The target is the nucleotidyltransferase domain-containing protein from Chromatiales; the stretch shown may be one domain of it.

Target sequence: MKANRCAPPDLAALAAAVRPLAGRYAWRLVVLFGSVARDGRGRDLDLAVLPRVEPDLLEQGRWWSDLDALVPGIALDLLVLGPATSPLTRFEVMREGRCLFEDTVGLFDREQDRAFFLYADTQWIRDRMRELGHGRGQD
Starting binder sequence: NKIDVEEFGKEFLEALLNGTEKEAIALIRRKIMALDPEISEKKYRRYMTIIGAKAAALYEKLIAENQ

The predicted pose of the binder on its target:
């Protein structure tokens, strides 16, 4: 069982430990996000993975298990980035995130740009829904 | 209403072995929604990830026992 509040892991050590897993599983990008990335501490360690091939649930479970073993003492929350990831979630990952691994130089920067443009490009839909009184406001 | 990820992992694996992943996910989603109808996207994702991990561990154990 993992504690509700923990000291953050050494980010350089985590990035180094993630690298062999990224090679094994063909991850393109691994991003630390959420409160640990933003504030240096949190109840959960949030990791986002952009894979080369979208995993089934068993494969995603294996990824979680291997990553969880690297961070004893904090609850790991794994987000696999894919077509179903909402523009807001993708934007929040990329805006606040810290890159732990990228398989090519500049990939994280390009994914930040893409996430920003996708979120901005969908803002008119959120505004339209707010005008009609149907939607939740995006902030 | 407590979601038992070990039990749900077993159920997911059984459903996967007797059908498709889509059907197995749908089964588990229905059970989660019955127990927590207002579950957030983040909380749902966390449960499904851990359920997948439990299923994968069980599958690997069963494969090893048949060697």
């Amino acid at each position: 069982m993992k504690a509700n509040r923990c000291a953050p892991p050494d980010l350089a050590a985590l990035a180094a430990a993630v690298r062999p897993l990224a090679g094994r599983y063909a991850w393109r990008l691994v991003v630390l996000f959420g409160s640990v990335a933003r504030d240096g501490r949190g109840r959960d360690l949030d990791l986002a993975v952009l894979p080369r091939v979208e995993p089934d649930l068993l494969e995603q479970g294996r990824w979680w298990s291997d990553l969880d073993a690297l961070v004893p003492g904090i609850a790991l929350d794994l987000l696999v980035l894919g077509p179903a990831t909402s523009p807001l979630t993708r934007f929040e990952v990329m805006r606040e995130g810290r890159c732990l691994f990228e398989d090519t130089v500049g990939l994280f920067d390009r994914e930040q740009d893409r996430a920003f443009f996708l979120y901005a490009d969908t803002q008119w839909i959120r505004d339209r829904m707010r005008e009609l009184g149907h939607g939740r406001g995006q902030d | 209403n407590k979601i038992d990820v070990e039990e749900f992992g077993k159920e997911f694996l059984e459903a996967l072995l007797n059908g498709t992943e889509k059907e197995a996910i749908a089964l588990i989603r229905r059970k989660i929604m019955a127990l927590d109808p207002e579950i957030s996207e983040k909380k749902y994702r966390r449960y499904m990830t851990i359920i997948g991990a439990k299923a994968a561990a069980l599958y690997e154990k069963l494969i090893a026992e048949n060697q």

Nobody has made or tested any binder described here: the structures are modelled, and every statement about binding is a prediction.

## Step 1: F12Y, R46Y and E60R

The starting design is the first current lead, and three changes go into it together. On the binder's first helix, Phe12 packs against the target's Leu57 and Leu58, and F12Y adds a hydroxyl to that ring. On the third helix, Arg46 forms salt bridges with the target's Asp44 and Asp77, and R46Y swaps its charge for an aromatic ring. Near the end of the same helix, Glu60 pairs with the target's Arg62, and E60R reverses its charge.

In the model, F12Y, R46Y and E60R together render the binder less sticky toward the target. The current lead stays as it was. The new side chains have no reliable modelled placement, so their contacts can't be read. A likely reason is charge: Tyr46 can't pair with the two aspartates, and Arg60 sets a positive charge near the target's own arginine. The trio doesn't show how much each change contributes.

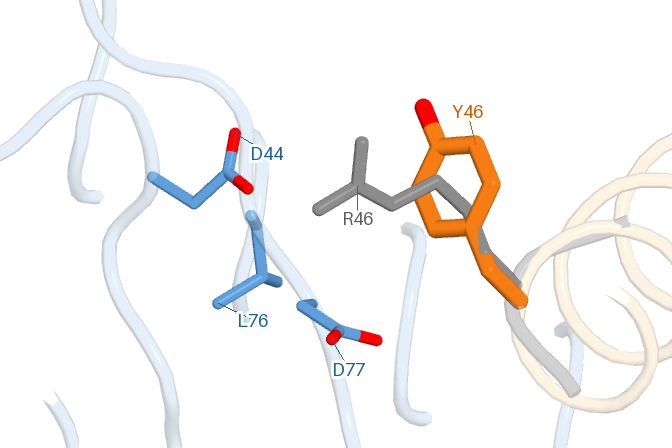
Close-up of R46Y laid onto the earlier design's pose, with the old side chain in gray, the new one in orange and the target's Asp44, Leu76 and Asp77 in blue. The close-ups each come from a single predicted structure, whose polar contacts are dashed; the discussion ignores those that don't recur across predictions.

## Step 2: T49I

This is a single change in the middle of the binder's third helix. Thr49 packs against the target's Trp64 and Leu78, two greasy side chains. T49I replaces a small side chain carrying a hydroxyl with a larger, purely hydrophobic one.

Flag on T49I: a large predicted gain in affinity. The change is carried forward, and the design with Ile49 becomes the current lead. Ile49 touches the same two target residues. Elsewhere, the binder's Lys42 loses its salt bridge with the target's Asp46, and Ala56 no longer packs against Leu58. The prediction improves despite those losses, probably because isoleucine offers more hydrophobic surface to Trp64 and Leu78 and has no hydroxyl to bury.

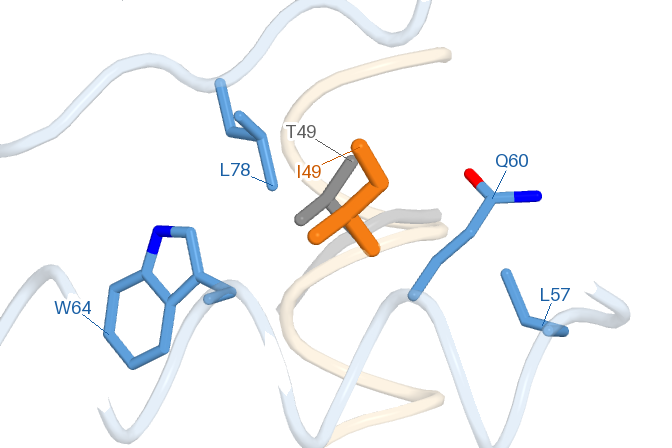
Close-up of T49I with the target's Leu57, Gln60, Trp64 and Leu78.

## Step 3: E21R, I50M and A53P

Three changes arrive together again. Glu21, on the binder's second helix, sits in an odd spot: it lies close to the target's Asp56, which has the same charge, yet it packs against that residue and its side chain hydrogen-bonds to the backbone of Leu57. E21R makes the position positive. On the third helix, Ile50 packs against the target's Trp64, and I50M gives it a longer, more flexible side chain. Ala53 nestles against the target's Gly61 and Trp64, and A53P puts a proline there.

By prediction, the combination of E21R, I50M and A53P leaves the binder a far weaker one. None of the three is kept. The new side chains can't be placed with confidence. One plausible cause is the proline, which often disturbs a helix, but the trio can't separate that from the other two changes. What it does show is that an apparently better charge match to Asp56 isn't enough to save this set.

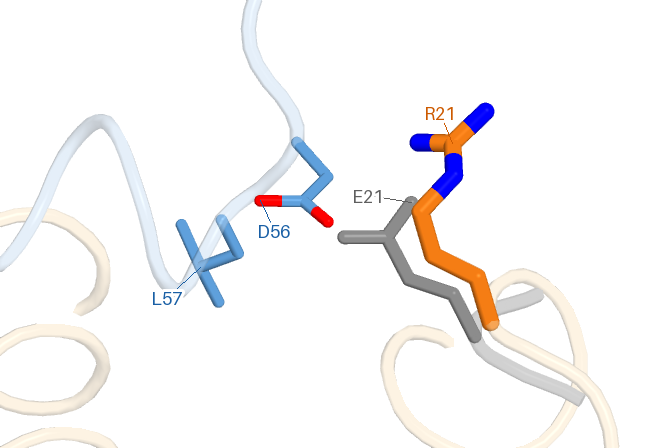
Close-up of E21R laid onto the earlier design's pose, with the target's Asp56 and Leu57.

## Step 4: A56G

Ala56 lies on the third helix, where in the current lead it makes only light contact with the target's Leu58 and Arg62. A56G removes its one methyl group.

The predicted affinity conferred by A56G trails that of the current lead by a wide margin, so Ala56 stays. The model offers no dependable view of the new contacts. The loss is large for so small a contact. Glycine makes helices more flexible, so the harm may come through the helix itself rather than through the missing methyl.

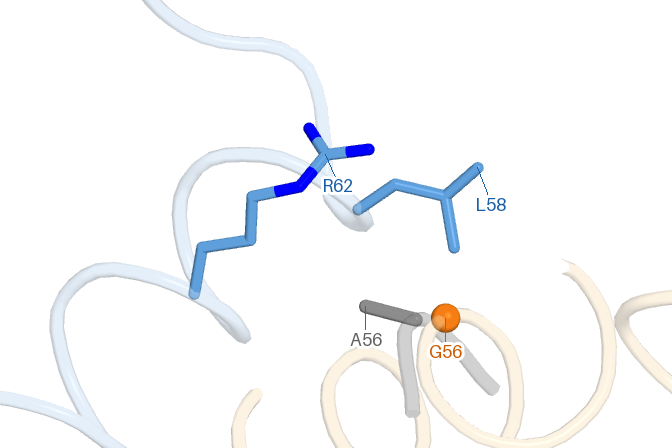
Close-up of A56G with the target's Leu58 and Arg62.

## Step 5: F12R and G52Q

Two changes are paired here. Phe12 packs against the target's Leu57 and Leu58, and F12R replaces its ring with a long, charged side chain. Gly52, on the third helix, lightly brushes the target's Leu57, Leu58 and Gly61, and G52Q adds a sizeable polar side chain where there was none.

Here's the takeaway for F12R with G52Q: binding is predicted to deteriorate badly. Both changes are dropped. Neither new side chain has a trustworthy position. Chemistry suggests that a charge is a poor match for two leucines and that Gln52 may crowd a close approach, but the pair leaves open which matters more.

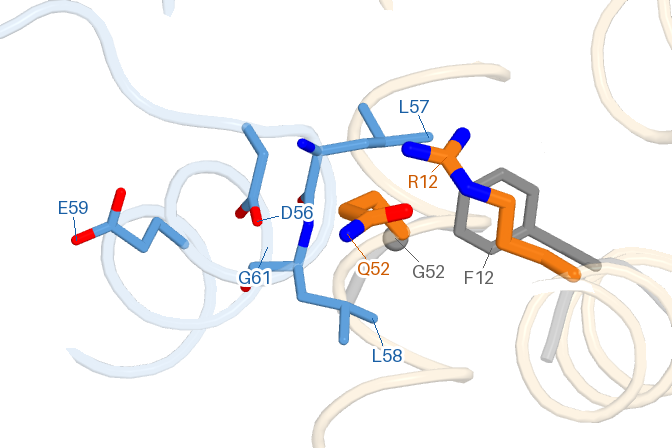
Close-up of G52Q and F12R laid onto the earlier design's pose, with target residues including Leu57, Leu58 and Gly61.

## Step 6: R45K

Arg45, on the third helix, packs against the target's Leu79 in the current lead. In the starting design it also paired with Asp77. R45K keeps the positive charge but changes the shape of the group that carries it.

Bottom line on R45K: much poorer predicted binding. Arg45 remains. The contacts of Lys45 aren't clear from the model. Since the charge is the same, charge alone can't explain the drop. Arginine's broader, flatter end group may simply suit this spot better.

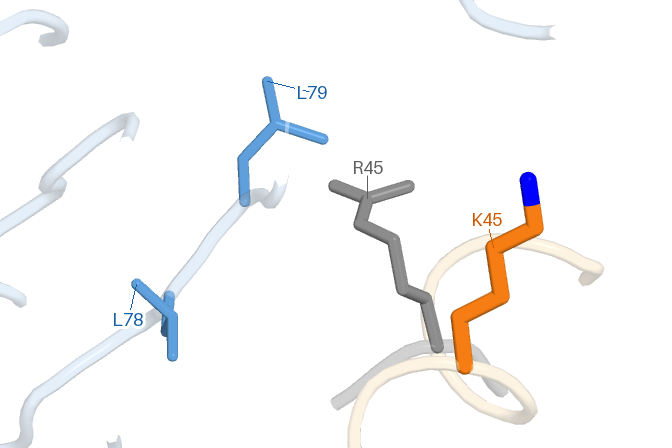
Close-up of R45K with the target's Leu78 and Leu79.

## Step 7: E21D and K43L

Glu21 still packs against the target's Asp56 and hydrogen-bonds to the backbone of Leu57. E21D keeps the negative charge on a shorter side chain. Lys43, on the third helix, has no steady contact with the target, and K43L makes it hydrophobic.

In the model, E21D and K43L render the binder far less sticky toward the target. The current lead is unchanged. The placement of both new residues is uncertain. Aspartate's shorter reach could cost the hydrogen bond to Leu57, but with K43L alongside, this step can't assign the blame.

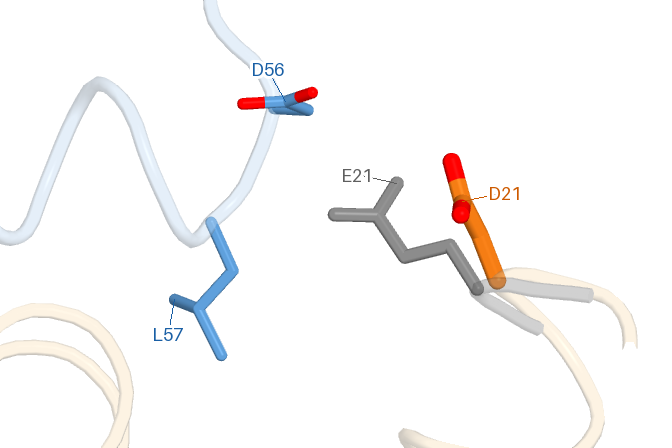
Close-up of E21D laid onto the earlier design's pose, with the target's Asp56 and Leu57.

## Step 8: K42N and A56Q

Both changes fall on the third helix. Lys42 now only grazes the target's Asp77, and K42N removes its positive charge. Ala56 sits lightly against the target's Leu58 and Arg62, and A56Q makes it longer and polar.

Flag on K42N with A56Q: a large predicted loss of affinity. Neither is carried forward. The model doesn't settle where the new side chains go. Losing a positive charge near an aspartate and adding bulk at position 56 could both hurt, and their shares are unknown. Position 56 has now done badly with a smaller residue on its own and with a larger one in company.

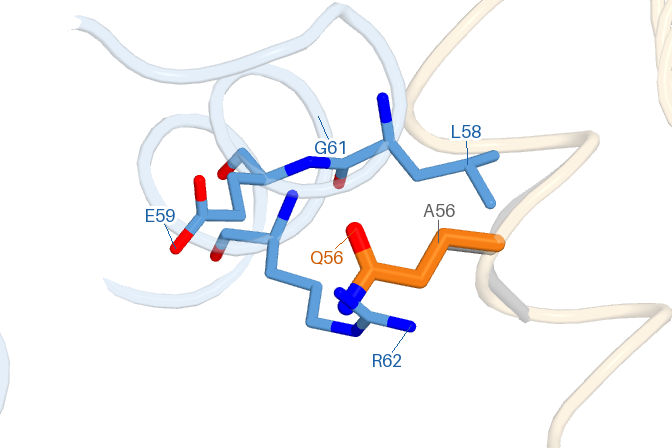
Close-up of A56Q laid onto the earlier design's pose, with target residues including Leu58, Gly61 and Arg62.

## Step 9: A53Y

Ala53 packs closely against the target's Gly61 and Trp64. A53Y, made alone, puts a large aromatic ring in place of a methyl group.

By prediction, A53Y leaves the binder a much weaker one, and Ala53 is kept. Tyr53 has no pose that can be relied on. The natural inference is size: where a small residue sits snugly against the target, a bulky ring probably has no room.

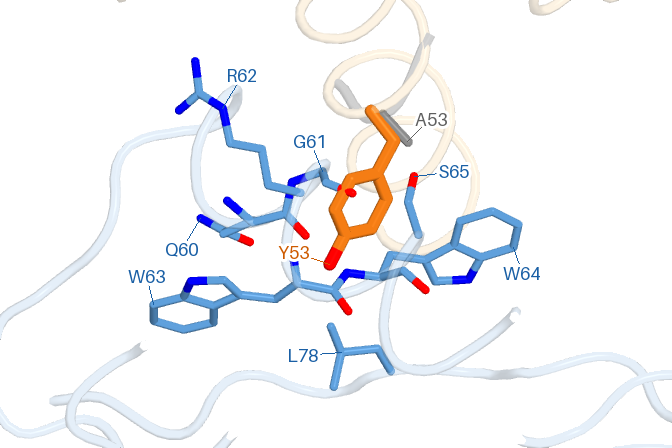
Close-up of A53Y laid onto the earlier design's pose, with target residues including Gly61 and Trp64.

## Step 10: E7K and E60D

Glu7, on the first helix, has no steady contact with the target, and E7K reverses its charge. Glu60, on the third helix, forms a salt bridge with the target's Arg62, and E60D keeps the acid but shortens it.

The predicted affinity conferred by E7K and E60D exceeds that of the current lead. Both changes are carried forward, and the design that holds them is the new current lead. Lys7 still touches nothing steadily. Asp60 keeps the salt bridge with Arg62, and the binder's Ala56 now packs against that same arginine. The shorter acid may let the two surfaces settle together better around Arg62, though E7K's share is untested.

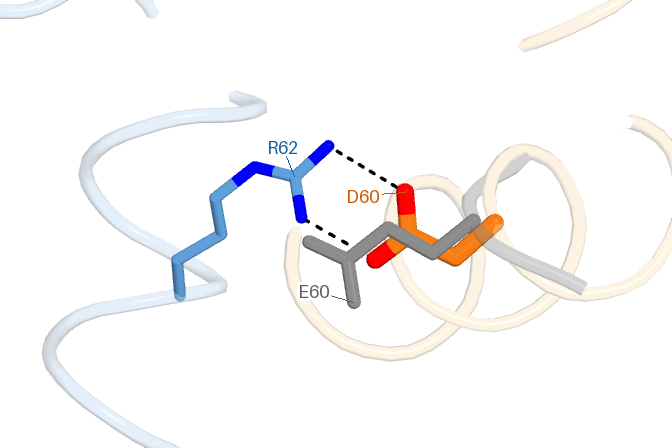
Close-up of E60D with the target's Arg62.

## Step 11: M48Y

Met48, on the third helix, packs against the target's Leu57. M48Y trades a flexible hydrophobic side chain for a rigid ring with a hydroxyl.

Here's the takeaway for M48Y: binding is predicted to deteriorate. Met48 stays. Tyr48 still packs against Leu57, and the binder's Lys42 even gains a salt bridge with the target's Asp44. These contacts don't explain the decline, which is a useful reminder that an extra salt bridge doesn't guarantee a better prediction.

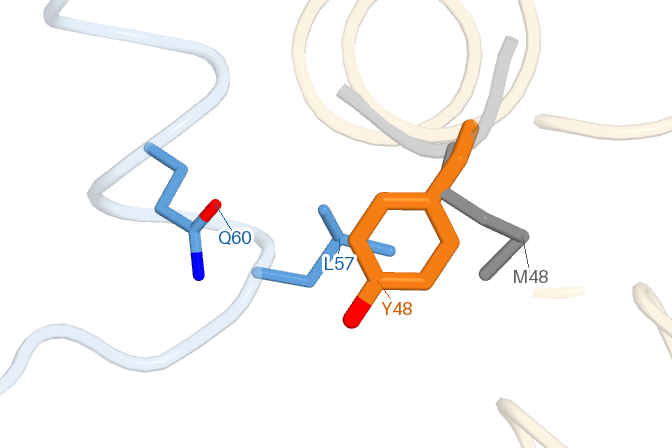
Close-up of M48Y with the target's Leu57 and Gln60.

## Step 12: E21D

E21D returns, this time by itself. As before, Glu21 packs against the target's Asp56, and its side chain hydrogen-bonds to the backbone of Leu57.

Bottom line on E21D: much poorer predicted binding, even without a partner change. Glu21 is retained. Asp21 can't be placed confidently, but the charge is the same as before, so length is the likeliest culprit: the shorter side chain may no longer reach Leu57's backbone.

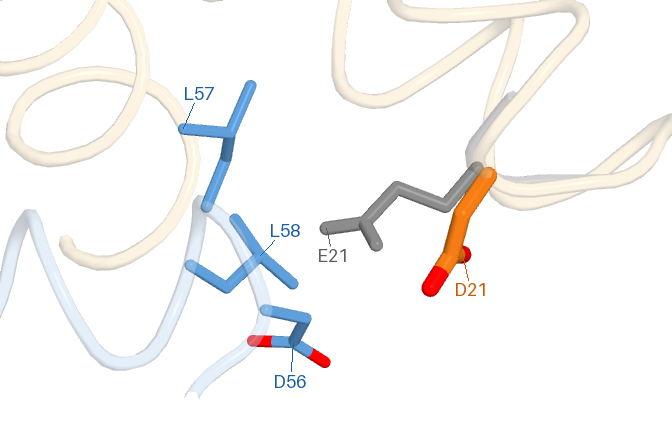
Close-up of E21D with the target's Asp56, Leu57 and Leu58.

## Step 13: R46N, A53N and D60R

Three interface positions on the third helix change at once. Arg46 pairs with the target's Asp44 and Asp77 and also packs against Asp77; R46N leaves it neutral. Ala53 packs against Gly61 and Trp64; A53N makes it larger and polar. Asp60 pairs with the target's Arg62; D60R reverses its charge.

In the model, R46N, A53N and D60R render the binder far less sticky toward the target. All three are discarded. The new contacts can't be resolved. Lost charge pairing at both ends of the helix is a reasonable explanation, although the separate contributions remain unknown.

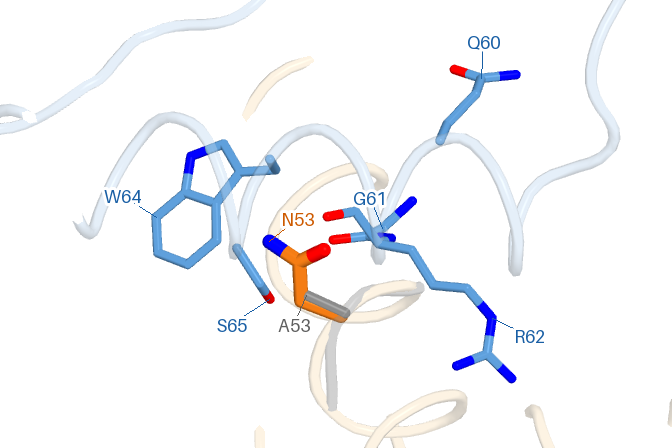
Close-up of A53N laid onto the earlier design's pose, with target residues including Gly61, Arg62 and Trp64.

## Step 14: E38D, Y47T and A57P

None of these three positions has a steady contact with the target. Glu38 lies in a loop, and E38D shortens its acid. Tyr47 and Ala57 are on the third helix; Y47T replaces a ring with a small polar side chain, and A57P introduces a proline.

Flag on E38D, Y47T and A57P: a large predicted gain in affinity. All three are carried forward together, giving a new current lead. The new residues still don't touch the target steadily, but the binder's Tyr59 now packs against the target's Leu58. That one added contact hardly accounts for so large a gain. The changes may act through the binder's own shape, and nothing here shows which of them matters.

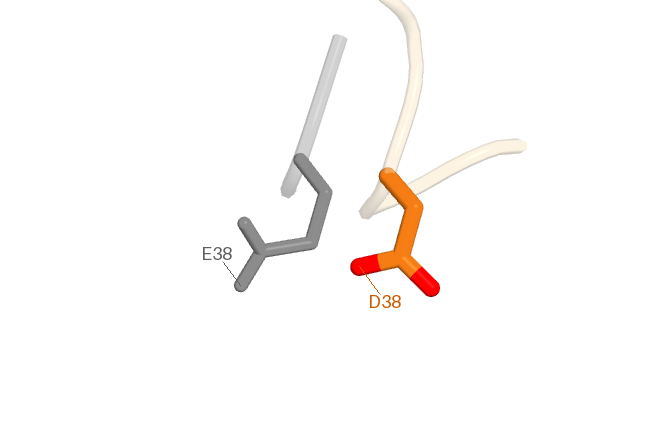
Close-up of E38D, with no target residue near enough to be drawn.

## Step 15: F12Y and L35I

F12Y comes back with a different partner. Phe12 still packs against the target's Leu57 and Leu58. Leu35, on the second helix, has no steady target contact, and L35I only rearranges its hydrophobic side chain.

By prediction, F12Y and L35I leave the binder about equally good. With no clear advantage, they aren't adopted. Tyr12 packs against the same two leucines, while the binder's Ile25 gains contact with Leu57 and Ile49 with Leu78. Tyrosine keeps the aromatic ring, which is probably what counts at position 12.

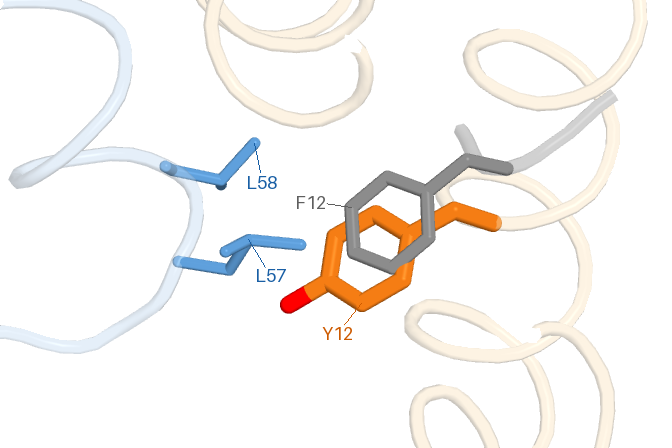
Close-up of F12Y with the target's Leu57 and Leu58.

## Step 16: Y59F

Tyr59, on the third helix, packs against the target's Leu58. Y59F removes only the ring's hydroxyl.

The predicted affinity conferred by Y59F roughly equals that of the current lead, which keeps Tyr59. Phe59 packs against Leu58 just as tyrosine does. The hydroxyl therefore seems to add little; the ring appears to do the work.

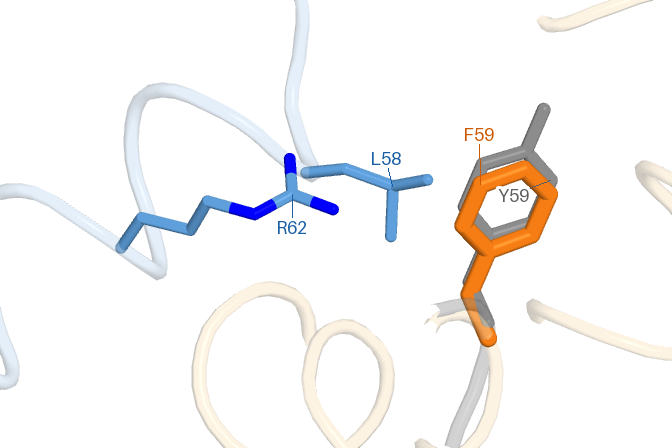
Close-up of Y59F with the target's Leu58 and Arg62.

## Step 17: E21M and A53G

Glu21 has its packing against the target's Asp56 and its hydrogen bond to Leu57's backbone; E21M substitutes an uncharged side chain of similar length. Ala53 packs against Gly61 and Trp64; A53G strips away its methyl.

Here's the takeaway for E21M with A53G: binding is predicted to deteriorate, and the current lead stands. Met21 still packs against Asp56 but has lost the hydrogen bond. Gly53 makes only faint contact with Gly61 and Trp64. The binder's Ile25 gains packing against Leu57, evidently not enough to compensate. Both losses fit the weaker prediction, and the pair can't rank them.

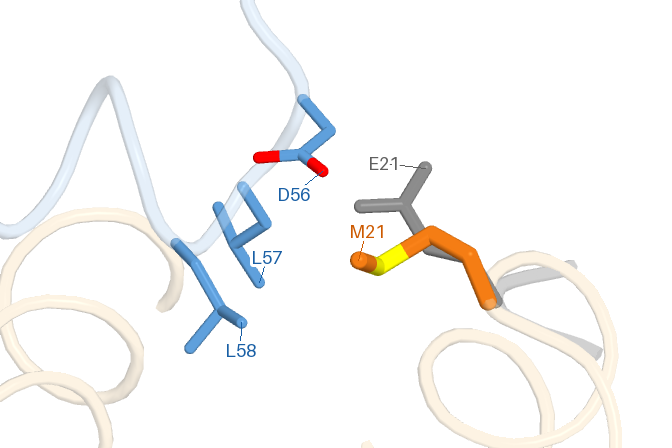
Close-up of E21M with the target's Asp56, Leu57 and Leu58.

## The final design

The best design overall is the lead from step 14. It carries E7K, E38D, Y47T, T49I, A57P and E60D, and is predicted to bind far better than the start.

Final binder sequence: NKIDVEKFGKEFLEALLNGTEKEAIALIRRKIMALDPDISEKKYRRTMIIIGAKAAPLYDKLIAENQ

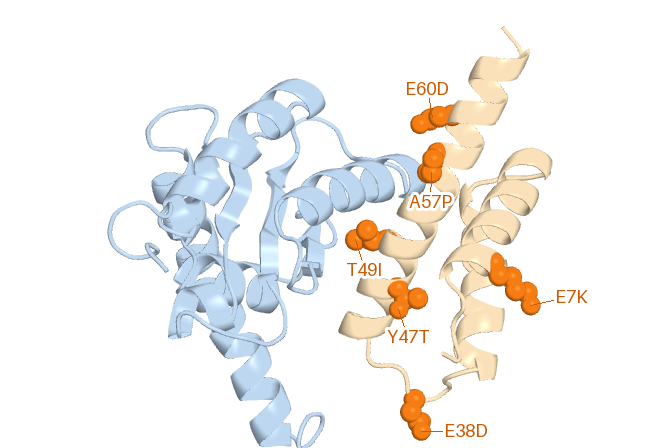
The whole final complex, with the target in pale blue, the binder in pale orange and the side chains that differ from the start as orange spheres.

## What this target wants from a binder

The predictions favor a third helix that meets three kinds of surface. Toward the target's Asp44 and Asp77, it needs positive charge. Arg45 is the clearest case, since even lysine does much worse there. Arg46 and Lys42 fit the same pattern, but their replacements were tried only in company.

Against Trp64 and Leu78, position 49 favors a hydrophobic side chain, with isoleucine far ahead of threonine. Ile50 also packs on Trp64, and its one replacement came in a losing trio. Methionine is preferred to tyrosine at position 48, beside Leu57.

Near Gly61 and Arg62, small residues suit the helix. Alanine is favored over tyrosine at 53 and over glycine at 56; the other replacements at these positions also lost, but always alongside other changes. Position 60 wants an acid to pair with Arg62, with a tentative preference for aspartate.

For Leu57 and Leu58, positions 12 and 59 want an aromatic ring, with or without a hydroxyl. Arginine at 12 looks unpromising, though it was tried only with G52Q. Glu21 deserves protection despite its negative neighbor, Asp56: aspartate alone is much worse, and arginine and methionine appear only in losing combinations.

What to avoid, then, is bulk at position 53, a shortened acid at 21, and positive charge facing Arg62. It also pays to look beyond direct contacts: the gain in step 14 comes from three residues that don't steadily touch the target, for reasons the contacts leave open.